Antibody substitutions at the surface of a gas vesicle protein

The surface this antibody Fv covers on its target, a gas vesicle protein, is largely helical, with exposed leucine and isoleucine side chains among glutamates and arginines. All structures and outcomes here are computed rather than measured, with each effect judged from a predicted interface.

Target sequence: MGLVTEIVALPVAPFRGIAWVLDKVVRAAEQEYYDPGPVQEALADLERKRQEGHVDEEEFEQREQALLQRLEEIRIYRLSQAGPDGT

Starting antibody: VH: QVQLQESGPGLVAPSQSLSITCTVSGFSLTDNNMNWVRQPPGKGLEWLGMILTGGHKIYNSALKSRLSISKDNSKSQVFLKMNSLHTDDTARYYCARDDPRSFDYWGQGTTVTVSS VL: DIVLTQSPASLSASVGETVTITCRASGNLYYFVAWYQQKQGKSPQLLVYYTNKLQDGVPSRFSGSGSGTQYSLKINSLQPDDFGSYYCQHSDGQLTFGGGTKLEIK

Structure prediction before any mutation:
């Protein structure tokens, strides 16, 4: 319960509409997953917490490293998409 | 301490192949992506390609047909091969570690001259 | 392919001056921009990554900024050790270096 609610409830429909909806959901998820914006916001928030004294330097460095590793994953994904056939 | 060292042939004839080895220490090739960059005499930097921790390769599209990058994690070595050499391939060749912080460590580079 | 244009190609400045080097792109770089310093006869050294993050050991008189298609490296209060060549690099969708800026003492 609490799942993505109603995808398709068409009792007589061929599954072509379901596949199209699932394809759109997958594409939207990939765009969101590899969007650098949320990670950029998290880095900005972490910097504010550091300046406000809410995280010490050791915690800041560990959390920053994790966010930068996430940015690296996004960068590599986008490099691979623009490669030989991922334009 | 992180170290990278390139070893190459020095002088190579046109139309032949170039092979360069980058030997690393102070880190594991299973933890960092590795890059190749070259610099012709008196000119700027040109990225050649990279090999990811898992072995996937991404190449500069202009040079892709002539390049091959591979590695041996157990020997801590990364390999660059370039075919069909031309005098324009004369350059200093660098390997560089790719951390979440872009190219944070570079080797000293090795000069390759392509000449008859 | 994204074209990366670095300006100026060369720059003369005096110790104590502030200089700015600019990297312009034909498309959005999404902050995946780094800056490198290369002194004559040496390997490049990372100064700035992800637009505005200083690499460990880099003096705070270096700063990076930018968004979209234009990014800059600013060097406040130039020191004698700052003269050399500077390269921007972008790495979104492809990996390309700028053409370089040679910073010379006036």

Residues are numbered sequentially along each chain, not by an antibody numbering scheme. The starting antibody is the first lead.

Trial 1. What does light-chain Tyr50→Leu do in CDR-L2?

Result: The design ranks worse than the start. Tyr50 rests against target Leu71, and with leucine there the complex cannot be modelled reliably. The broad ring may cover this hydrophobic spot better than a shorter, branched side chain.

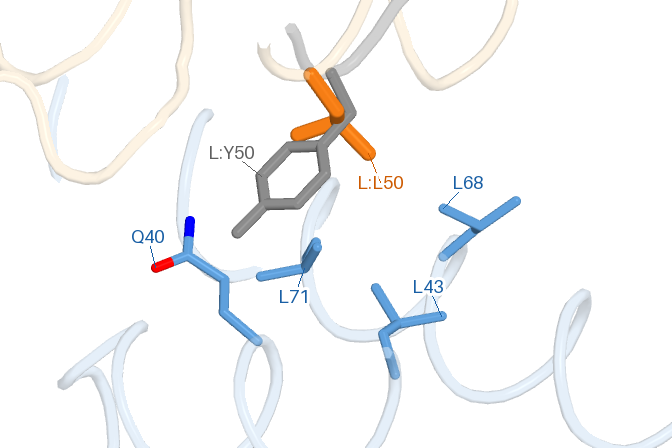
Light-chain Tyr50→Leu, with the old side chain in gray, the new one in orange, and target Gln40, Leu43, Leu68 and Leu71 in blue. These views use one predicted model apiece and draw its polar contacts as dashes; the text counts only contacts that most of the models share.

Trial 2. How does heavy-chain Asp98→Ser / light-chain Tyr31→Trp fare?

Result: Predicted binding is reduced. In the lead, Asp98 of CDR-H3 forms a salt bridge with target Arg75, and Tyr31 of CDR-L1 lies against target Gln40. Losing the charge pair is a plausible cost, but the variant's placement is uncertain and either substitution could be responsible.

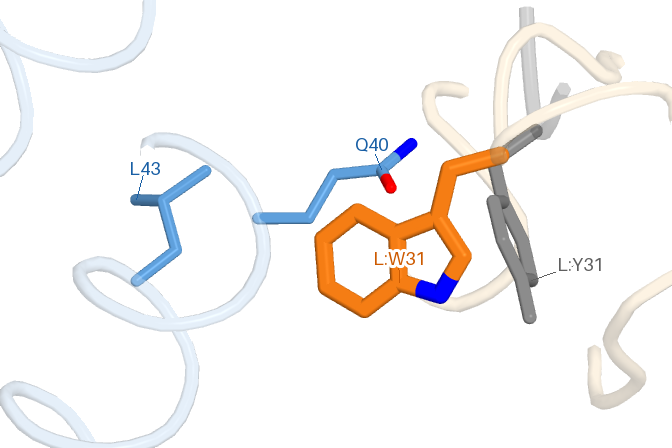
Light-chain Tyr31→Trp beside target Gln40 and Leu43.

Trial 3. What follows from heavy-chain His56→Leu / light-chain Tyr49→Ile / light-chain Ser91→Asp / light-chain Gly93→Trp?

Result: A large predicted loss. Ser91 in CDR-L3 sits against target Arg75, while the other three original residues only graze the target. No dependable binding arrangement emerges for the variant, so the contacts cannot identify the cause.

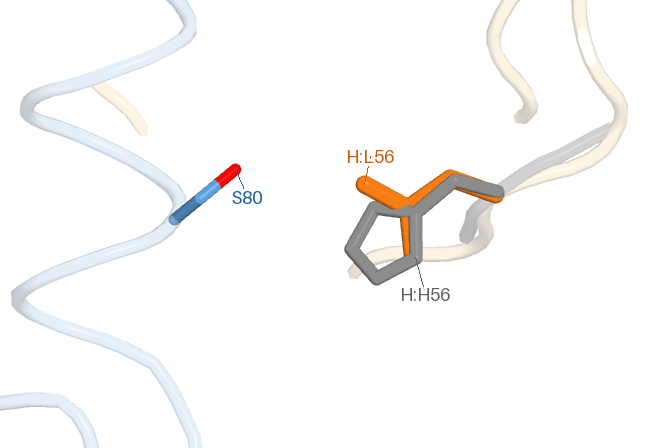
Heavy-chain His56→Leu near target Ser80, with the variant overlaid on the earlier pose.

Trial 4. What is the effect of heavy-chain Asn33→His / light-chain Leu95→Asn?

Result: Predicted affinity falls. His33 in CDR-H1 presses on target Ile76, which asparagine only brushed, and position 95 stays marginal. As the antibody shifts, light-chain Tyr31 and Phe32 reach target Leu43 and Ile74, respectively, but light-chain Tyr30 loses its backbone hydrogen bond to target Gln40. Extra packing does not guarantee a better design.

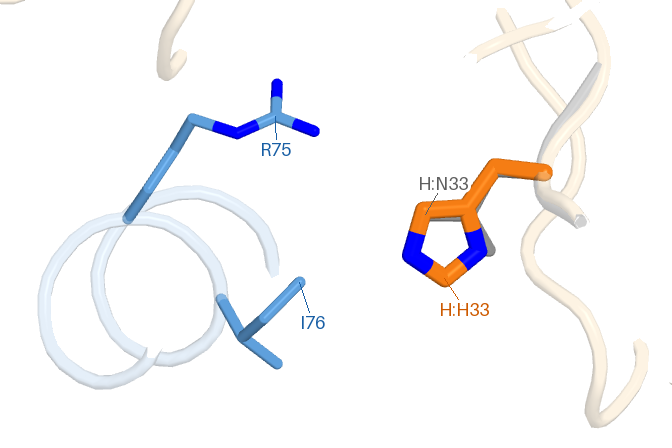
Heavy-chain Asn33→His near target Arg75 and Ile76, with the old binder overlaid on the new pose.

Trial 5. How does light-chain Phe32→Ser / Asp92→Tyr compare with the current lead?

Result: It ranks far worse. Phe32 in CDR-L1 contacts target Pro36, Leu71 and Arg75, and Asp92 in CDR-L3 pairs with target Arg78. The variant has no trustworthy pose, perhaps because it gives up an aromatic surface and a complementary charge together.

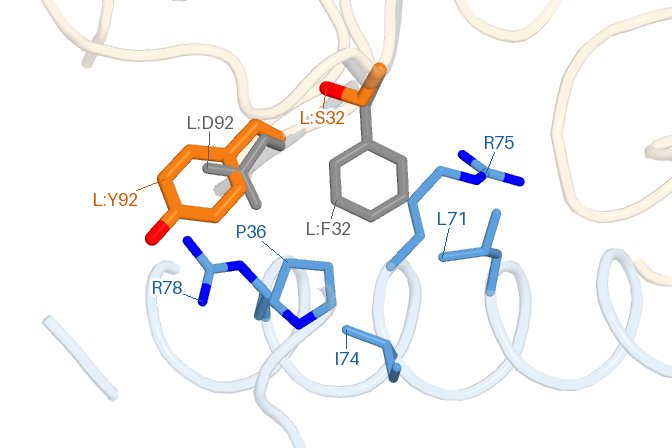
Light-chain Phe32→Ser / Asp92→Tyr overlaid on the earlier pose, with target Pro36, Leu71, Ile74, Arg75 and Arg78.

Trial 6. What happens with heavy-chain Met50→Phe / light-chain Ser91→Tyr?

Result: Predicted affinity falls sharply. Met50 in CDR-H2 originally meets target Ile76, and Ser91 meets target Arg75. A rigid ring may fit poorly where flexible methionine sat, but the new contacts are uncertain and this trial does not separate the substitutions.

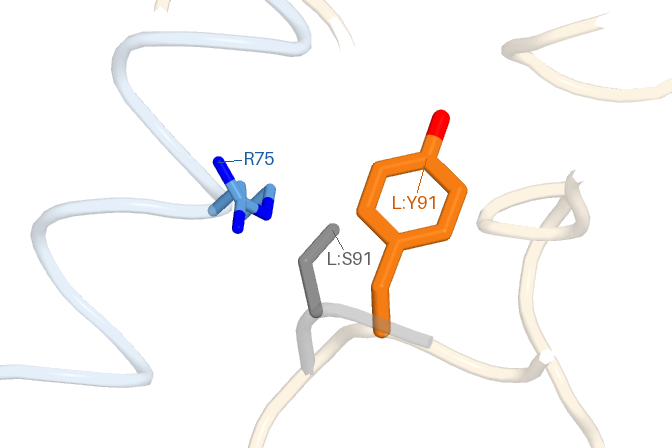
Light-chain Ser91→Tyr beside target Arg75.

Trial 7. Where does light-chain Tyr30→Trp rank?

Result: Predicted binding is essentially unchanged, and the lead keeps tyrosine. Tryptophan preserves this CDR-L1 position's contact with target Pro36 and its backbone hydrogen bond to target Gln40, but no longer leans on target Arg78. Either ring seems adequate.

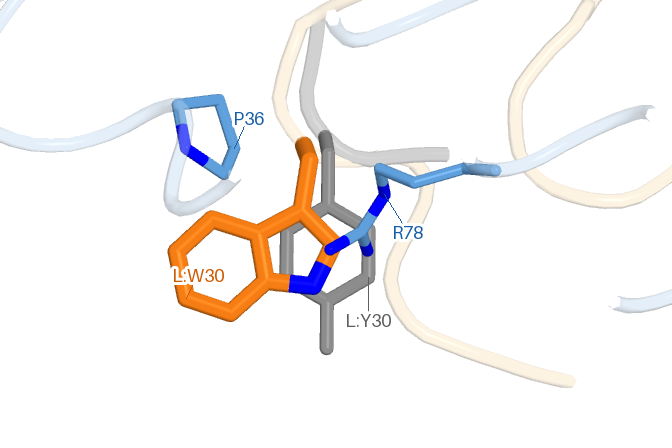
Light-chain Tyr30→Trp with target Pro36 and Arg78.

Trial 8. What does heavy-chain Asp98→Tyr do?

Result: It brings a predicted loss. Aspartate lies near the like-charged target Glu72 but bridges to target Arg75, and with tyrosine the antibody cannot be placed with confidence. The salt bridge appears to outweigh the repulsion, which also fits trial 2.

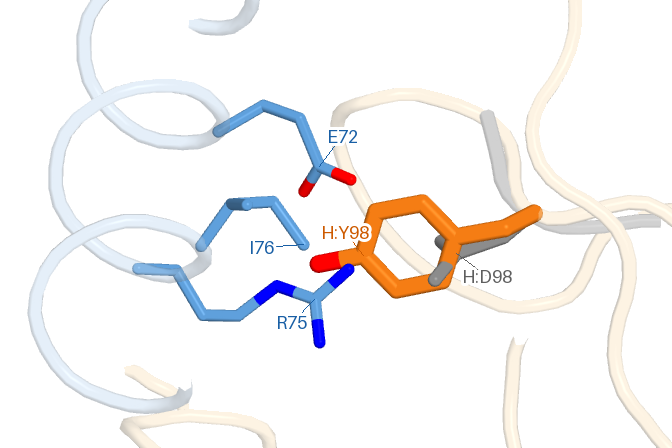
Heavy-chain Asp98→Tyr overlaid on the earlier pose, with target Glu72, Arg75 and Ile76.

Trial 9. How does heavy-chain Asp99→Leu / light-chain Phe32→Tyr / light-chain Asp92→Glu / light-chain Leu95→Ile fare?

Result: Predicted binding is greatly reduced, so the starting antibody remains the lead. Asp99 and Leu95 scarcely reach the target, whereas Phe32 supplies packing and Asp92 the bridge to target Arg78. Although the light-chain changes are chemically conservative, the set yields no reliable complex, and no single member can be blamed.

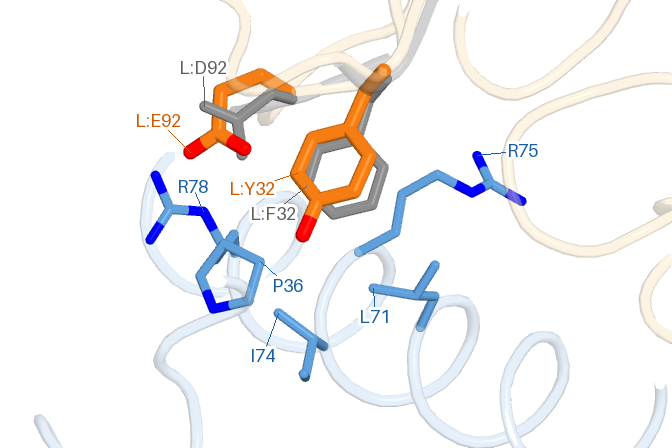
Light-chain Phe32→Tyr / Asp92→Glu overlaid on the earlier pose, with target Pro36, Leu71, Ile74, Arg75 and Arg78.

Trial 10. What follows from heavy-chain Ile58→Leu / light-chain Ser91→Tyr?

Result: A predicted gain, and this design becomes the current lead. Leu58 in CDR-H2 keeps the contact with target Leu79 and adds target Ala82. Tyr91 still lies against target Arg75 and now hydrogen-bonds to it through its own backbone.

The pose shifts, bringing heavy-chain Leu52 onto target Leu79 and Ser80 and taking heavy-chain Asp98 away from target Glu72. Light-chain Tyr30 loses its bond to target Gln40, and light-chain Phe32 leaves target Pro36. Neither substitution earns sole credit, but Tyr91 is evidently tolerated here, which suggests that the trouble in trial 6 is heavy-chain Phe50 or that particular pairing.

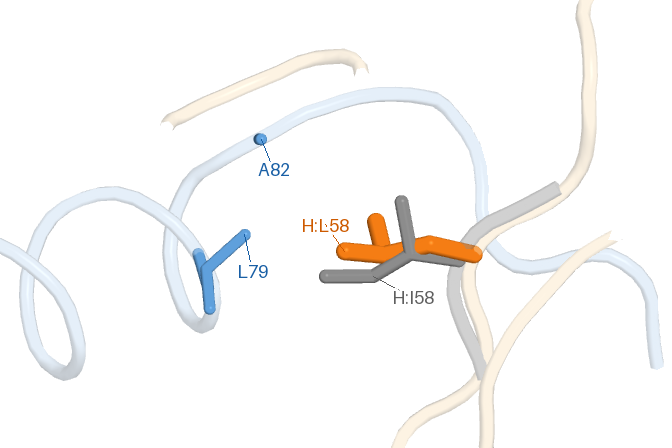
Heavy-chain Ile58→Leu near target Leu79 and Ala82, with the old binder overlaid on the new pose.

Trial 11. What is the effect of heavy-chain Leu58→Tyr?

Result: The variant ranks worse, and leucine stays. Tyrosine retains target Leu79 but trades target Ala82 for Ser80 and Asp85. The antibody moves, and heavy-chain Leu52 slides from target Leu79 and Ser80 back to Ile76. The larger ring may force a less favorable seating, despite new contacts elsewhere.

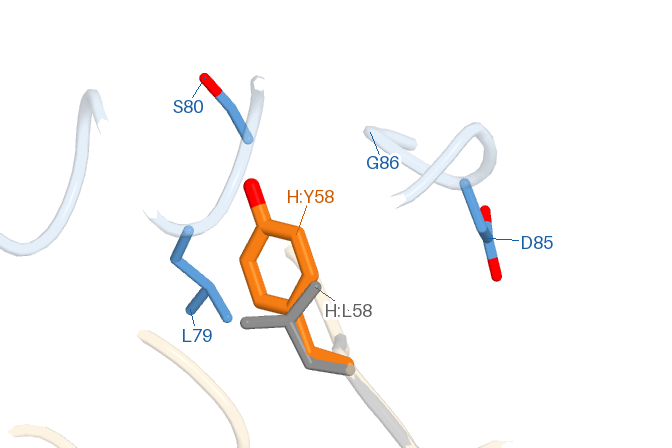
Heavy-chain Leu58→Tyr near target Leu79, Ser80, Asp85 and Gly86, with the old binder overlaid on the new pose.

Trial 12. What happens with light-chain Asn52→Arg?

Result: Predicted affinity rises, and arginine is carried forward. Asparagine in CDR-L2 only skims target Glu64, while arginine forms salt bridges with target Glu47 and Glu64 and lies against target Phe60. A long, positive side chain seems to suit this acidic patch enough to offset the loss of light-chain Tyr50's hydrogen bonds to target Glu72.

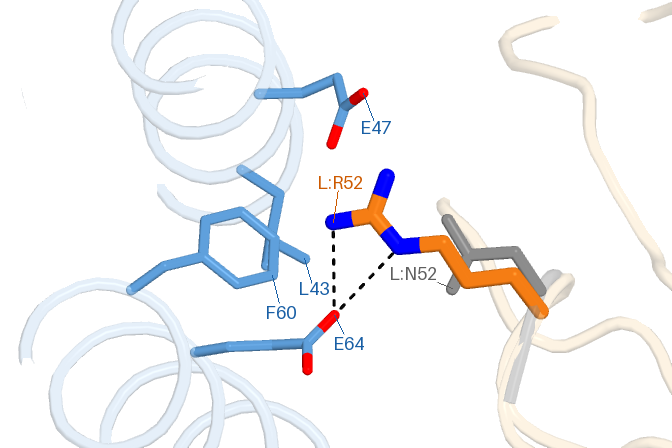
Light-chain Asn52→Arg with target Leu43, Glu47, Phe60 and Glu64.

Trial 13. Where does heavy-chain His56→Lys / light-chain Phe32→Tyr / light-chain Gly93→Ala / light-chain Gln94→Pro rank?

Result: It ranks better, and all four substitutions join the lead. Lys56 in CDR-H2 keeps histidine's hydrogen bond to the backbone of target Ala82 and adds one to that of Ser80. Tyr32 preserves the ring's contacts with target Leu71 and Arg75 and bonds to the Leu71 backbone, presumably through its hydroxyl. In CDR-L3, Ala93 settles against target Gly86, while Pro94 remains peripheral.

The gain belongs to the group. It does show that Tyr32, also present in trial 9, can be part of a favorable design.

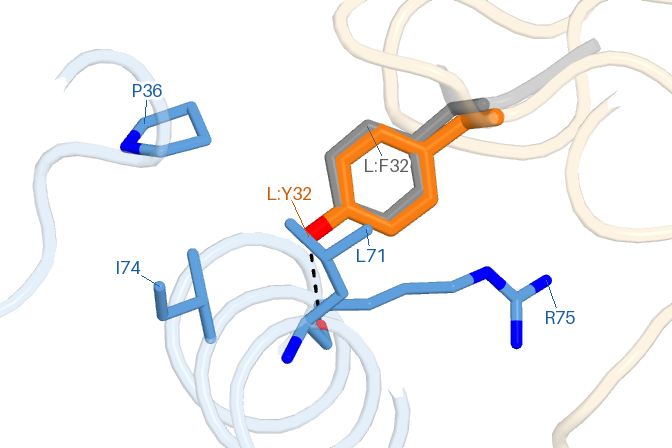
Light-chain Phe32→Tyr with target Pro36, Leu71, Ile74 and Arg75.

Trial 14. How does heavy-chain Lys56→Gln / light-chain Tyr30→Leu compare with the current lead?

Result: Predicted binding is reduced, and the pair is dropped. Gln56 makes no lasting contact where lysine bonded to the target backbone. Leu30 keeps target Pro36 but loses tyrosine's reach to target Gly37 and Gln40. Either shortfall could explain the outcome.

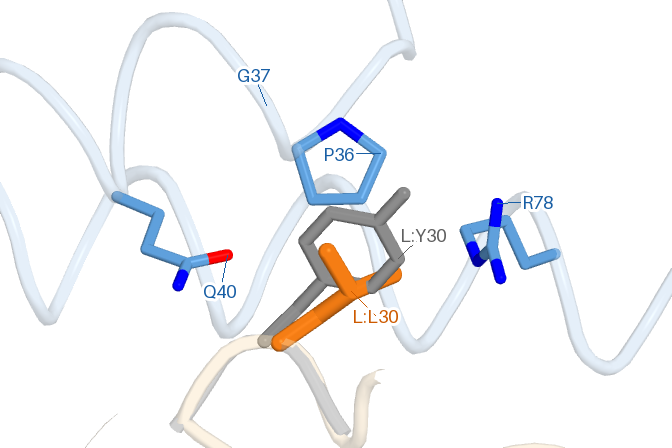
Light-chain Tyr30→Leu with target Pro36, Gly37, Gln40 and Arg78.

Trial 15. What does light-chain Lys53→Tyr do in CDR-L2?

Result: Predicted affinity falls, so lysine remains. Both side chains contact target Leu68, but tyrosine replaces the salt bridge to target Glu64 with a hydrogen bond and packing. As in trial 12, this patch appears to prefer positive charge, though contacts lost by light-chain Tyr30 and Ala93 may also matter.

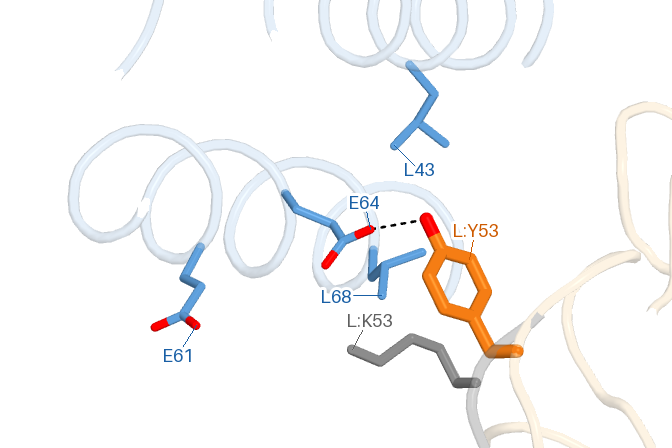
Light-chain Lys53→Tyr with target Leu43, Glu61, Glu64 and Leu68.

Trial 16. What follows from light-chain Tyr91→Leu?

Result: The design ranks about the same, and tyrosine is retained. Leucine gives up the ring's packing against target Arg75 but keeps the backbone hydrogen bond, while several other contacts rearrange. A bond made by the backbone needs no particular side chain, which may explain the tolerance.

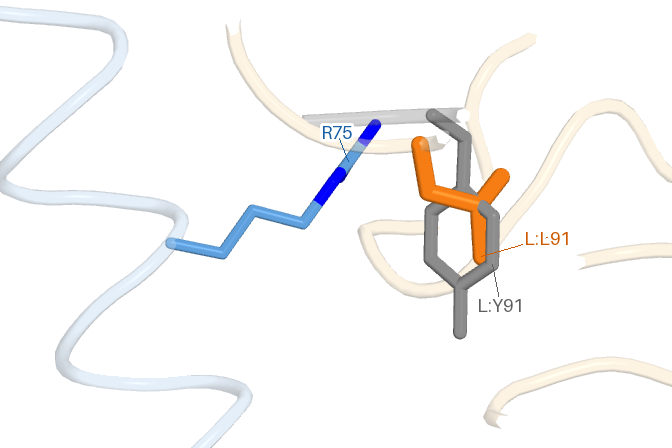
Light-chain Tyr91→Leu beside target Arg75.

The best design overall comes from trial 13 and ranks far better than the start, with a confidently predicted interface. It carries heavy-chain His56→Lys / Ile58→Leu and light-chain Phe32→Tyr / Asn52→Arg / Ser91→Tyr / Gly93→Ala / Gln94→Pro.

Final antibody: VH: QVQLQESGPGLVAPSQSLSITCTVSGFSLTDNNMNWVRQPPGKGLEWLGMILTGGKKLYNSALKSRLSISKDNSKSQVFLKMNSLHTDDTARYYCARDDPRSFDYWGQGTTVTVSS VL: DIVLTQSPASLSASVGETVTITCRASGNLYYYVAWYQQKQGKSPQLLVYYTRKLQDGVPSRFSGSGSGTQYSLKINSLQPDDFGSYYCQHYDAPLTFGGGTKLEIK

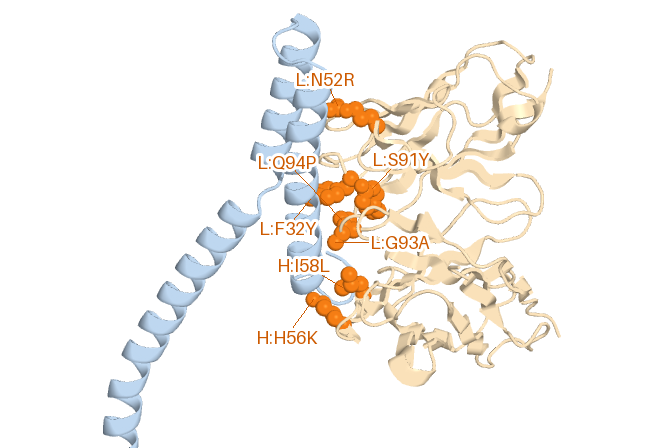
The whole final complex, with the target in pale blue, the binder in pale orange and side chains that differ from the start as orange spheres.

The predictions favor a binder that matches this target's charges patch by patch. Heavy-chain Asp98 and light-chain Asp92 pair with target Arg75 and Arg78, respectively, while light-chain Arg52 and Lys53 both pair with target Glu64. Arg52 is the only substitution shown to give a predicted gain alone, although in the final model it lacks the bridge to target Glu47 and lies near the like-charged target Arg50.

Around these charges, the predictions favor aromatic rings at light-chain positions 30, 31, 32 and 50, covering target Pro36, Gln40, Leu43, Leu68 and Leu71. Light-chain position 91 accepts tyrosine or leucine, its backbone holding target Arg75. On the heavy chain, nonaromatic hydrophobic Met50, Leu52 and Leu58 cover target Leu79 and Ala82, and Lys56 reaches the backbone where the target helix ends.

The predictions weigh against removing the charge at heavy-chain 98 or light-chain 53, replacing the ring at light-chain 50 with leucine, and putting tyrosine at heavy-chain 58. Phenylalanine at heavy-chain 50, serine at light-chain 32 and replacements of light-chain Asp92 also call for caution, though each appears only alongside other substitutions.